A leucine on a helix near the C-terminus lies at the heart of this site on a putative thioesterase from Mycobacteriales. Charged helix residues surround it, with strands and the chain's tail alongside. The binder is a nanobody (VHH).

Target sequence: MAEKSVVHTHRIPVRWSDFDMYRHMMNANYIELAQEARFAFAKDYFWSQDADFASVVRHLDVDFRYPLIWNGNHTVTVESQVTRVGNTSFTVYQEVKDTQGTVTCVIECVQVVVNEATQLPRPLTDKEKDILLNTAAVTVDE

Starting nanobody: EVQVVESGGGLVQPGGSLRLSCAASGFTFSEVFYYMAWYRQAPGNQHERVAIITSDGVTVYRDSVKGRFTISRDNAKNTGYLQMNSLKSEDTAVYYCATWVQRKGRSGLLKNYWGQGTQVTVSS

Here is the predicted structure of the unmutated complex.
Amino acid sequence: MAEKSVVHTHRIPVRWSDFDMYRHMMNANYIELAQEARFAFAKDYFWSQDADFASVVRHLDVDFRYPLIWNGNHTVTVESQVTRVGNTSFTVYQEVKDTQGTVTCVIECVQVVVNEATQLPRPLTDKEKDILLNTAAVTVDE
Amino acid sequence: EVQVVESGGGLVQPGGSLRLSCAASGFTFSEVFYYMAWYRQAPGNQHERVAIITSDGVTVYRDSVKGRFTISRDNAKNTGYLQMNSLKSEDTAVYYCATWVQRKGRSGLLKNYWGQGTQVTVSS
């Protein structure tokens, strides 16, 4: 029986000014691309279900694997998957891919859900956990 | 080779109880991040998730089984469980254990593994 993990895909156009003098994507820009992809993830899976929440980034792990090199008009792809769900936190695993599908950067982002008014961590609700787990690990069809 | 194997299915009267087991091999619960879920499929229906537990102990249940079913695991035995109480005829299905696994200290997508299923039949 085959299973397909839900991997969220976000495509981002980039410009020559996102690259350094050696035509490599600047290191900080990978983090910004990943952040944009996490916003798109939230829009597609949470806002669409009227389930807004506030969160803060608790930890980022960034692994620069292969330089993303400017060679004209360029669109990068960021793939995102929720790989861990805790009581107040979750982890989004992300890959930044060039147009050939090469993984240039891997990001693991730990987010903590907070009460918007107090900014203190709070437990995820059952609905939030269900959405996170449905987008991270989906039933294998077939 | 990672495998999960279900056991504990059978025939039971309405109102009865069963405990399903999901024995894991090829990895150790303490060495991985994982989700472990029980799915079920009745004839003519699609698979539906009954319950899921994470390595952090987070659980989510399908509404129709809340209060009746409990998912758990025993790290020492490398085994997950589904305690099913107050069984109804609508719980009749083949029950599958599914896991999604990532070794600690390694980045990557979760890899998924399914068992072969165990039949649960609730009838008078």

All structures and binding changes here are computed, not measured in a laboratory. Numbering runs sequentially along each chain and follows no antibody scheme.

That leucine, target Leu133, meets Tyr35 from the binder's CDR1 loop and Ile52, Thr54 and Val60 from CDR2, while CDR3 reaches across the neighbouring strands. Each mutant is made from and compared with the incumbent, the best design so far.

Problem: What does V60K, in CDR2, do to the starting design?

Solution: Predicted binding is far weaker. Binder Val60 rests against target Lys129, Asp130 and Leu133, whereas the mutant cannot be placed reliably. Lysine might pair with Asp130, but it probably spoils a compact nonpolar contact and brings a like charge close to Lys129.

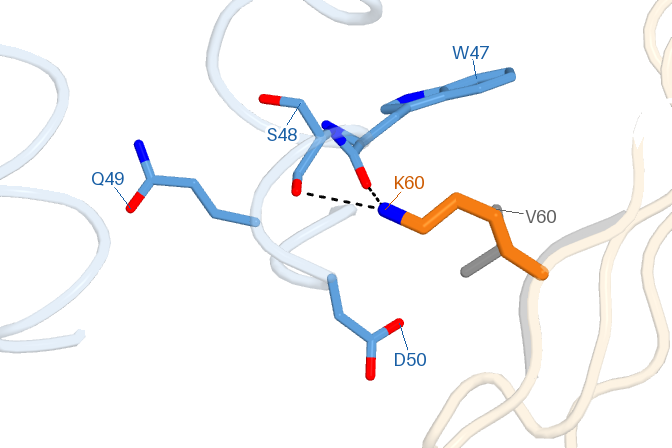
V60K, with the old binder laid onto the new pose, showing the old side chain in gray, the new in orange and target Trp47, Ser48, Gln49 and Asp50 in blue. Throughout, dashed lines are the polar contacts of just the one model drawn; the text counts only contacts that most of the models share.

Problem: How does V58W, also in CDR2, compare?

Solution: It ranks far worse. Binder Val58 fits against target Val85, Gly86 and Lys129, where a strand and loop run beside the helix. The mutant's pose is uncertain, but tryptophan is plausibly too large for this corner.

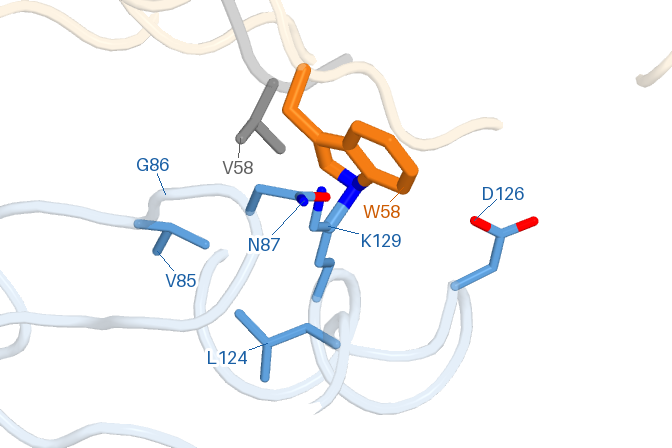
V58W beside target Val85, Gly86, Asn87 and Lys129.

Problem: What follows from W100H in CDR3?

Solution: A large predicted loss. Binder Trp100 lies on target Ala137 at the start of the tail, and no dependable complex emerges with histidine. The smaller, more polar ring may cover this nonpolar spot poorly.

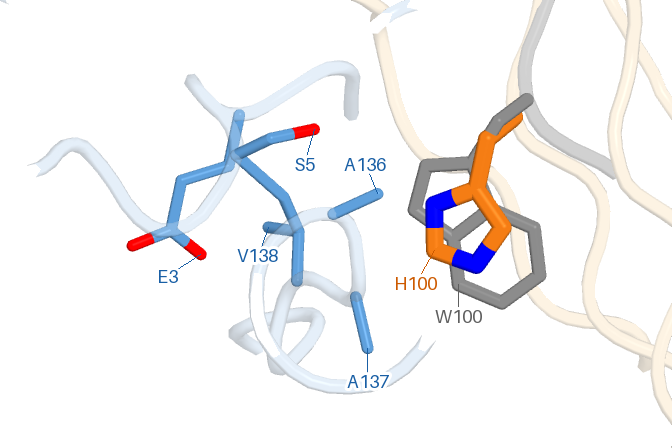
W100H with target Ala136, Ala137 and Val138.

Problem: F33W enlarges an aromatic side chain in CDR1. How does it fare?

Solution: Predicted affinity is lower. Binder Phe33 leans on target Arg84. Tryptophan often pairs well with arginine, so its bulk may be the difficulty, though the mutant's placement is too doubtful to tell.

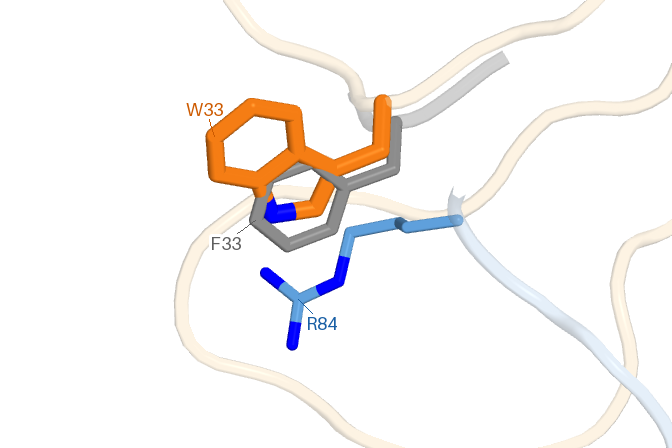
F33W next to target Arg84.

Problem: What does Y35K do in the same loop?

Solution: It brings a large predicted loss. Binder Tyr35 hydrogen-bonds to the backbone of target Val82 and Arg84, and nestles among the target's Thr83, Arg84, Leu133, Ala136 and Ala137. With lysine the complex is ill defined, probably because a flexible, charged chain cannot replace a ring wedged between strand and helix.

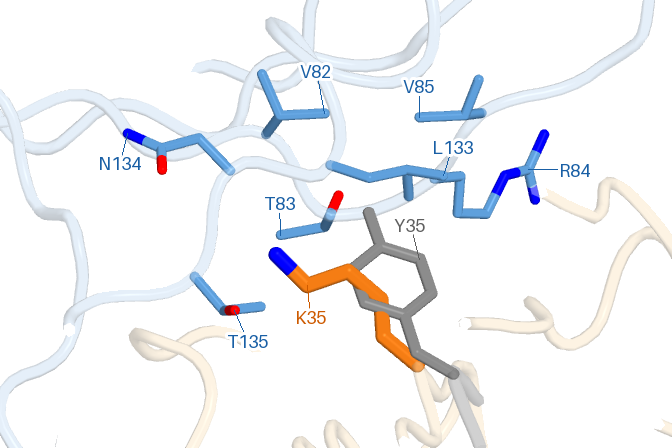
Y35K among target Val82, Thr83, Arg84 and Leu133.

Problem: Back at position 33, how does F33H compare?

Solution: The ranking is essentially unchanged. Binder His33 keeps phenylalanine's contact with target Arg84 and adds a hydrogen bond to it. That bond may only repay the cost of taking polar groups out of water. The incumbent stays.

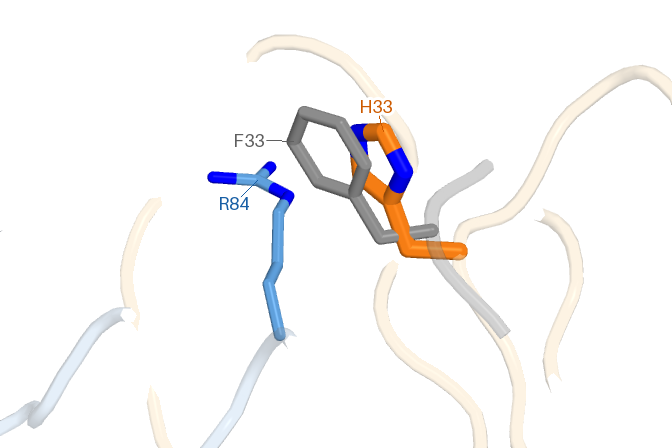
F33H alongside target Arg84.

Problem: V58I adds a single carbon in CDR2. What is the effect?

Solution: The mutant is less likely to bind, by the model. Valine's fit against target Val85, Gly86 and Lys129 gives way to an unsettled pose. Since isoleucine has much the same chemistry, the result suggests that space here is tight.

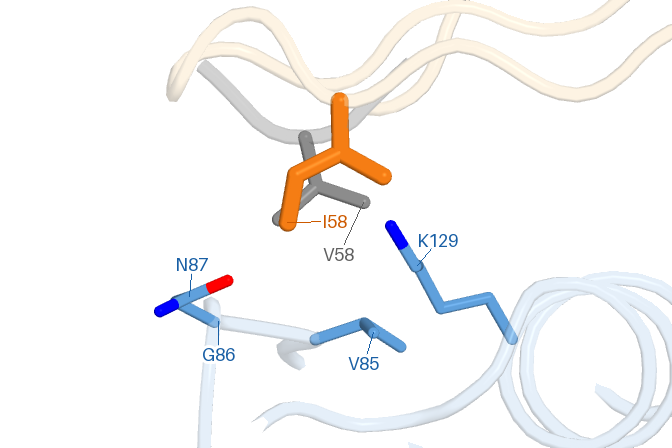
V58I with target Val85, Gly86, Asn87 and Lys129.

Problem: Where does L109P, in CDR3, rank?

Solution: About level with the incumbent, so it is not kept. Binder Leu109 touches target Gln81 and Tyr93, while proline reaches only Tyr93. The loop apparently tolerates a stiffer backbone, and leucine's contact with Gln81 seems to add little.

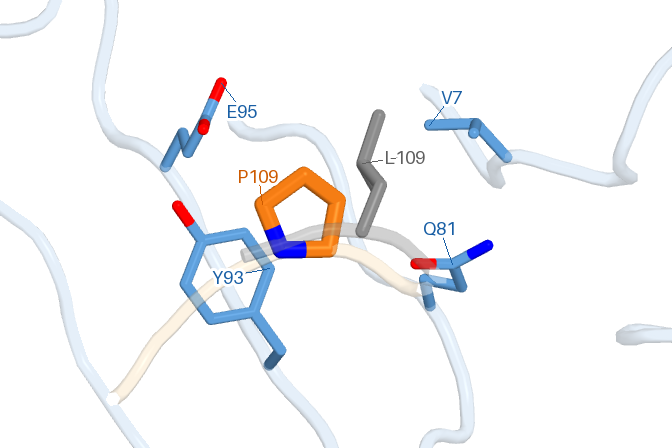
L109P near target Val7, Gln81, Tyr93 and Glu95.

Problem: What happens one residue along, with L110Q?

Solution: Predicted affinity is much lower. Binder Leu110 sits against target Thr83, on a strand, and the mutant has no trustworthy pose. Glutamine is similar in size, which points to its polar amide as the likely trouble.

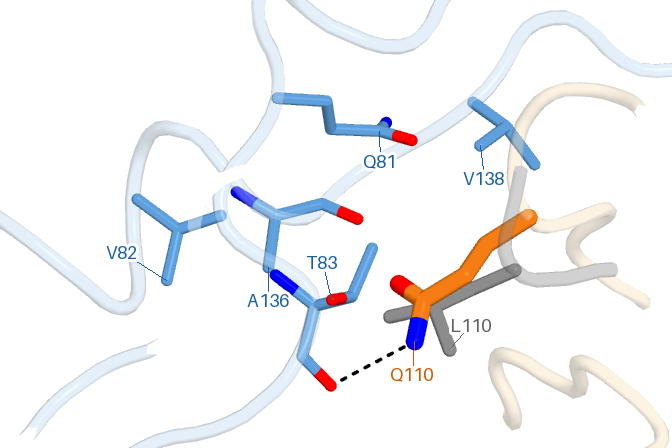
L110Q with target Gln81, Val82, Thr83 and Val138.

Problem: How does a charged side chain fare there, in L110R?

Solution: This mutant also ranks far worse. The model finds no clear arrangement to replace leucine's contact with target Thr83. Nearby target Arg84 could repel arginine, but a need for nonpolar packing would explain both swaps.

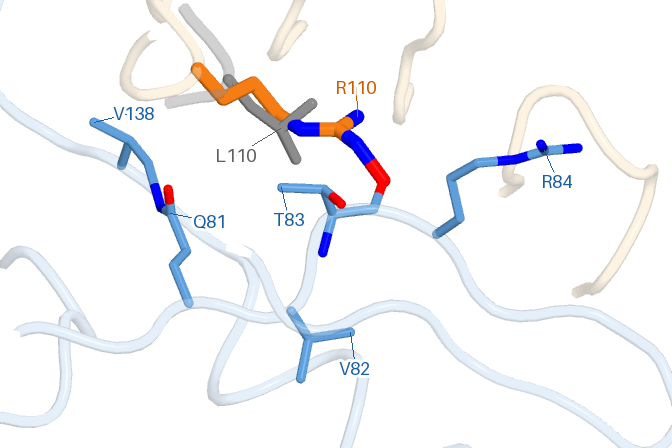
L110R with target Gln81, Thr83 and Arg84.

Problem: Y35I puts a branched, nonpolar side chain in CDR1. What results?

Solution: Predicted binding is weaker. Isoleucine has no hydroxyl to reproduce tyrosine's hydrogen bonds to the backbone of target Val82 and Arg84, and where the mutant sits is unclear. The setback is smaller than with lysine, perhaps because a nonpolar group better suits target Leu133 and its neighbours.

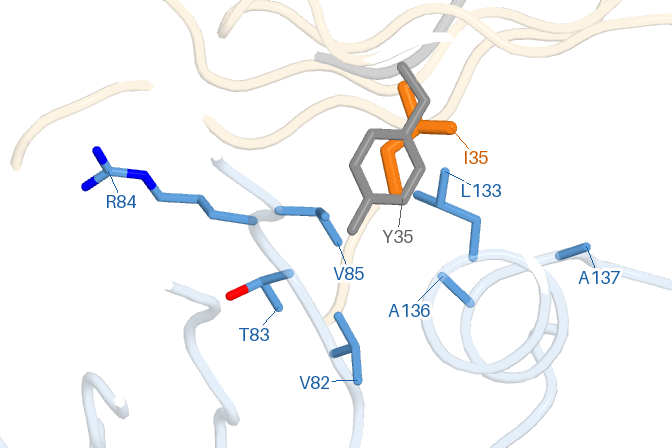
Y35I amid target Val82, Thr83, Arg84, Leu133 and Ala136.

Problem: F33D trades a ring for a short acid. Which way does the ranking go?

Solution: The mutant ranks better and becomes the incumbent. Like phenylalanine, binder Asp33 lies against target Arg84, but it also forms a salt bridge with it. Pairing opposite charges is a plausible source of the improvement.

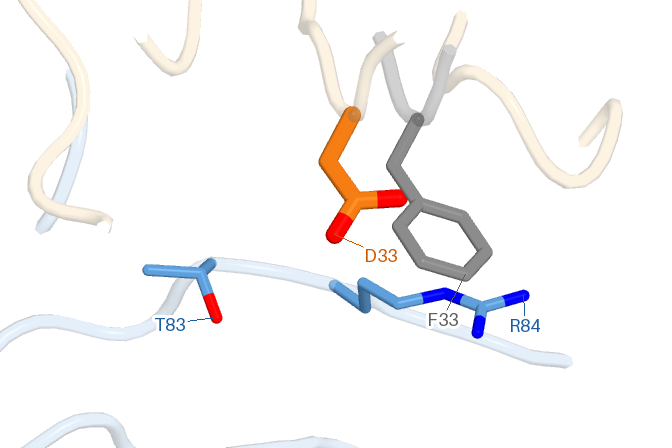
F33D beside target Thr83 and Arg84.

Problem: With Asp33 now in the binder, what does L109F do?

Solution: It gives a large predicted gain and is carried forward. Where leucine meets target Gln81 and Tyr93, binder Phe109 spreads across target Val7, Glu79, Ser80, Gln81, Tyr93 and Glu95. A broad, flat ring probably suits this face of the strands, where even polar side chains offer carbon atoms to rest on. Elsewhere, binder Trp114 gives up a contact with target Met1.

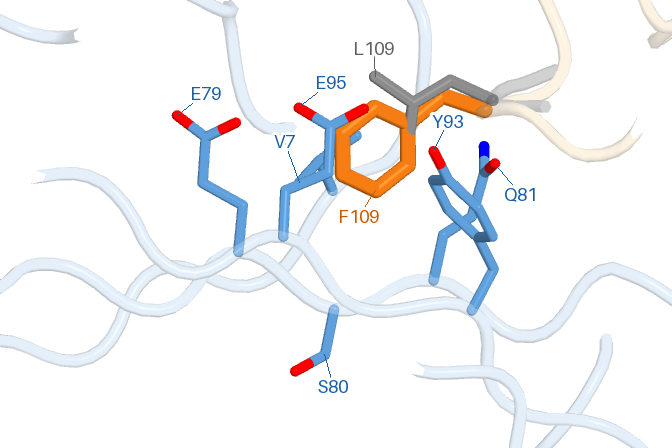
L109F with target Val7, Glu79, Ser80, Gln81, Tyr93 and Glu95.

Problem: V58E places an acid near target Lys129. How does it compare with the new incumbent?

Solution: Predicted affinity is far lower. Binder Glu58 does form a salt bridge with Lys129, and touches target Gly86 and Asn87, but valine's contact with target Val85 is gone. Binder Asp56 also leaves Val85, and binder Asp33 stops packing against target Arg84. New contacts from binder Tyr35, Trp100 and Leu110 to target Arg84, Ala136 and Ser5, respectively, do not compensate. Together with the tryptophan and isoleucine swaps, this suggests that a compact fit matters more here than charge pairing.

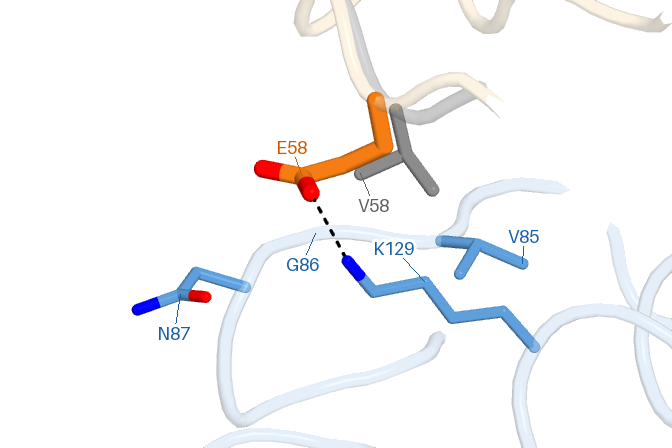
V58E near target Val85, Gly86, Asn87 and Lys129.

Problem: What comes of Y113W, at the end of CDR3?

Solution: By the model, the mutant is much less likely to bind. Binder Tyr113 makes no consistent contact with the target, yet with tryptophan the pose becomes unreliable. The contacts do not explain this. One possibility is that tyrosine helps hold CDR3 in shape.

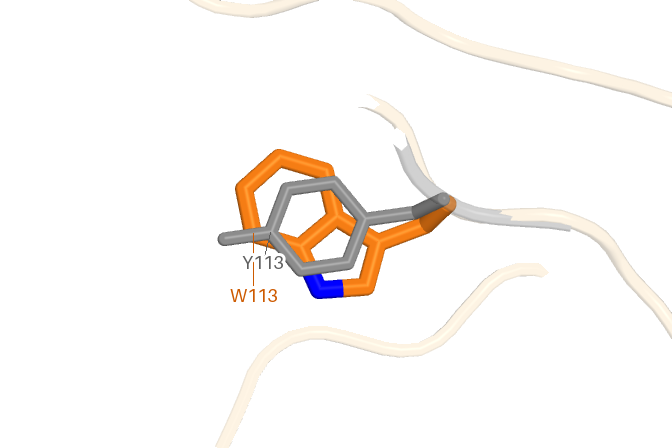
Y113W, with the old binder laid onto the new pose and no target residue near enough to be drawn.

Problem: D33F restores the starting residue in CDR1, now with binder Phe109 present. What is the effect?

Solution: Predicted binding is stronger, and this mutant takes over as the incumbent. Binder Phe33 stays against target Arg84 without aspartate's salt bridge, and binder Asp56 loses its contact with target Val85. Meanwhile the binder's framework engages the tail: its Tyr39 and Arg49 hydrogen-bond to the backbone of target Val138 and Ala137, respectively, and its Gln46 meets target Val140. These additions may outweigh the lost charge pair, though the local contacts do not show why they arise. The preference at position 33 appears to depend on the rest of the binder, since aspartate ranks higher alongside Leu109 and phenylalanine alongside Phe109.

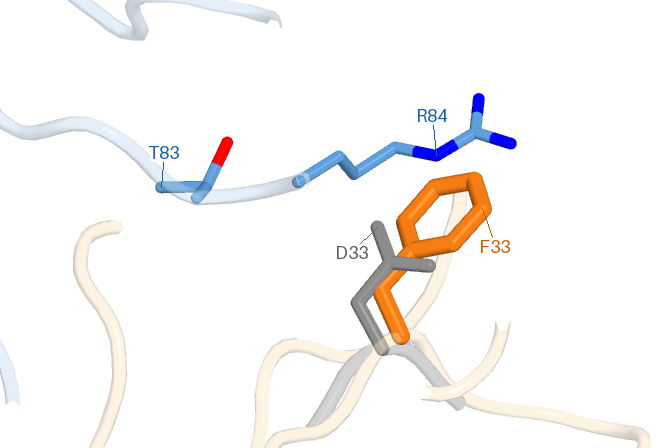
D33F next to target Thr83 and Arg84.

Problem: How does Y35M fare on this background?

Solution: The result is a predicted loss. Binder Met35 still reaches target Thr83 and Leu133, but it lacks tyrosine's contact with target Val85 and its hydrogen bonds to the backbone of target Val82 and Arg84. As with lysine and isoleucine, the likely shortcoming is the absence of a rigid ring that both fills the space and presents a hydroxyl to the strand.

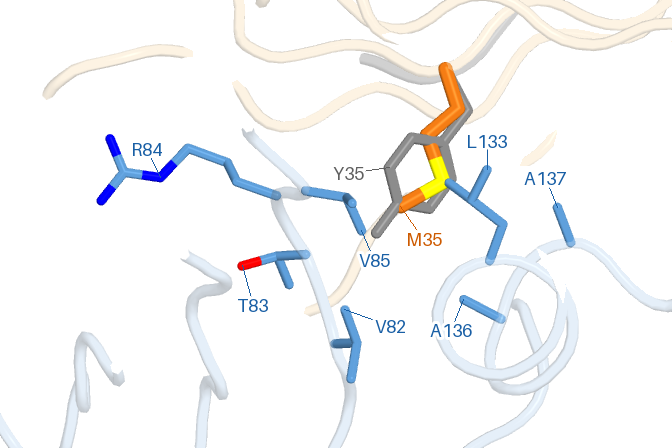
Y35M among target Val82, Thr83, Arg84, Val85 and Leu133.

Problem: G108E gives a CDR3 glycine an acidic side chain. Where does it rank?

Solution: Far worse than the incumbent. Binder Gly108 hydrogen-bonds through its backbone to target Tyr93, whereas glutamate only grazes target Thr83 and Tyr93. The nanobody shifts, losing the tail contacts recently gained by its Tyr39, Gln46 and Arg49. Glycine probably permits a close approach or a backbone turn that glutamate cannot match.

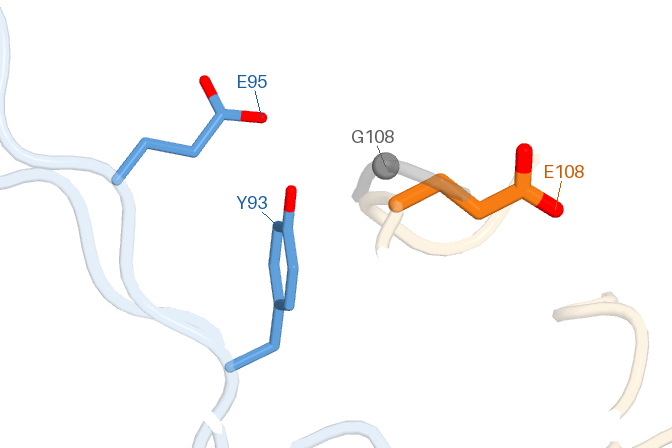
G108E with target Tyr93 and Glu95.

The best design overall is the incumbent left by D33F. Because the two accepted swaps at position 33 cancel, it differs from the start only by L109F. It ranks far better than the start, and its interface is predicted with confidence.

Final nanobody: EVQVVESGGGLVQPGGSLRLSCAASGFTFSEVFYYMAWYRQAPGNQHERVAIITSDGVTVYRDSVKGRFTISRDNAKNTGYLQMNSLKSEDTAVYYCATWVQRKGRSGFLKNYWGQGTQVTVSS

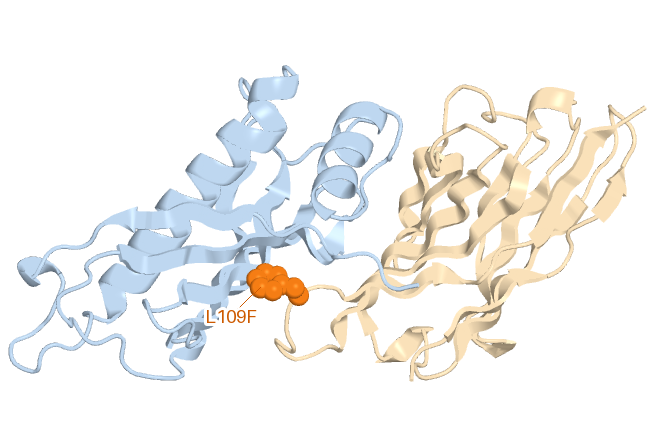
The whole final complex, with the target in pale blue, the binder in pale orange and the side chain changed by L109F as orange spheres.

The predictions favor a binder that fits closely around target Leu133 and covers the adjoining strands. Binder position 35 is best served by tyrosine, with its ring against Leu133 and its hydroxyl bonded to the strand backbone. Small nonpolar valines suit binder positions 58 and 60, beside target Val85, Lys129 and Leu133. In CDR3, the model prefers tryptophan at 100 over target Ala137, glycine at 108 against target Tyr93, phenylalanine at 109 across the patch around target Gln81 and Tyr93, and leucine at 110 on target Thr83.

Polar contacts surround this core in the final model, including salt bridges from binder Arg49 to target Asp130, binder Asp56 to target Arg84, and binder Arg106 to target Asp61 and Asp63, though no swap tests them. Binder position 33 accepts more varied chemistry, with phenylalanine preferred to aspartate once Phe109 is present. The predictions argue against larger side chains at 58, lysine at 60, polar or charged residues at 110, glutamate at 108, histidine at 100, tryptophan at 33 or 113, and giving up the tyrosine at 35. They favor a new salt bridge only where the surrounding fit survives it.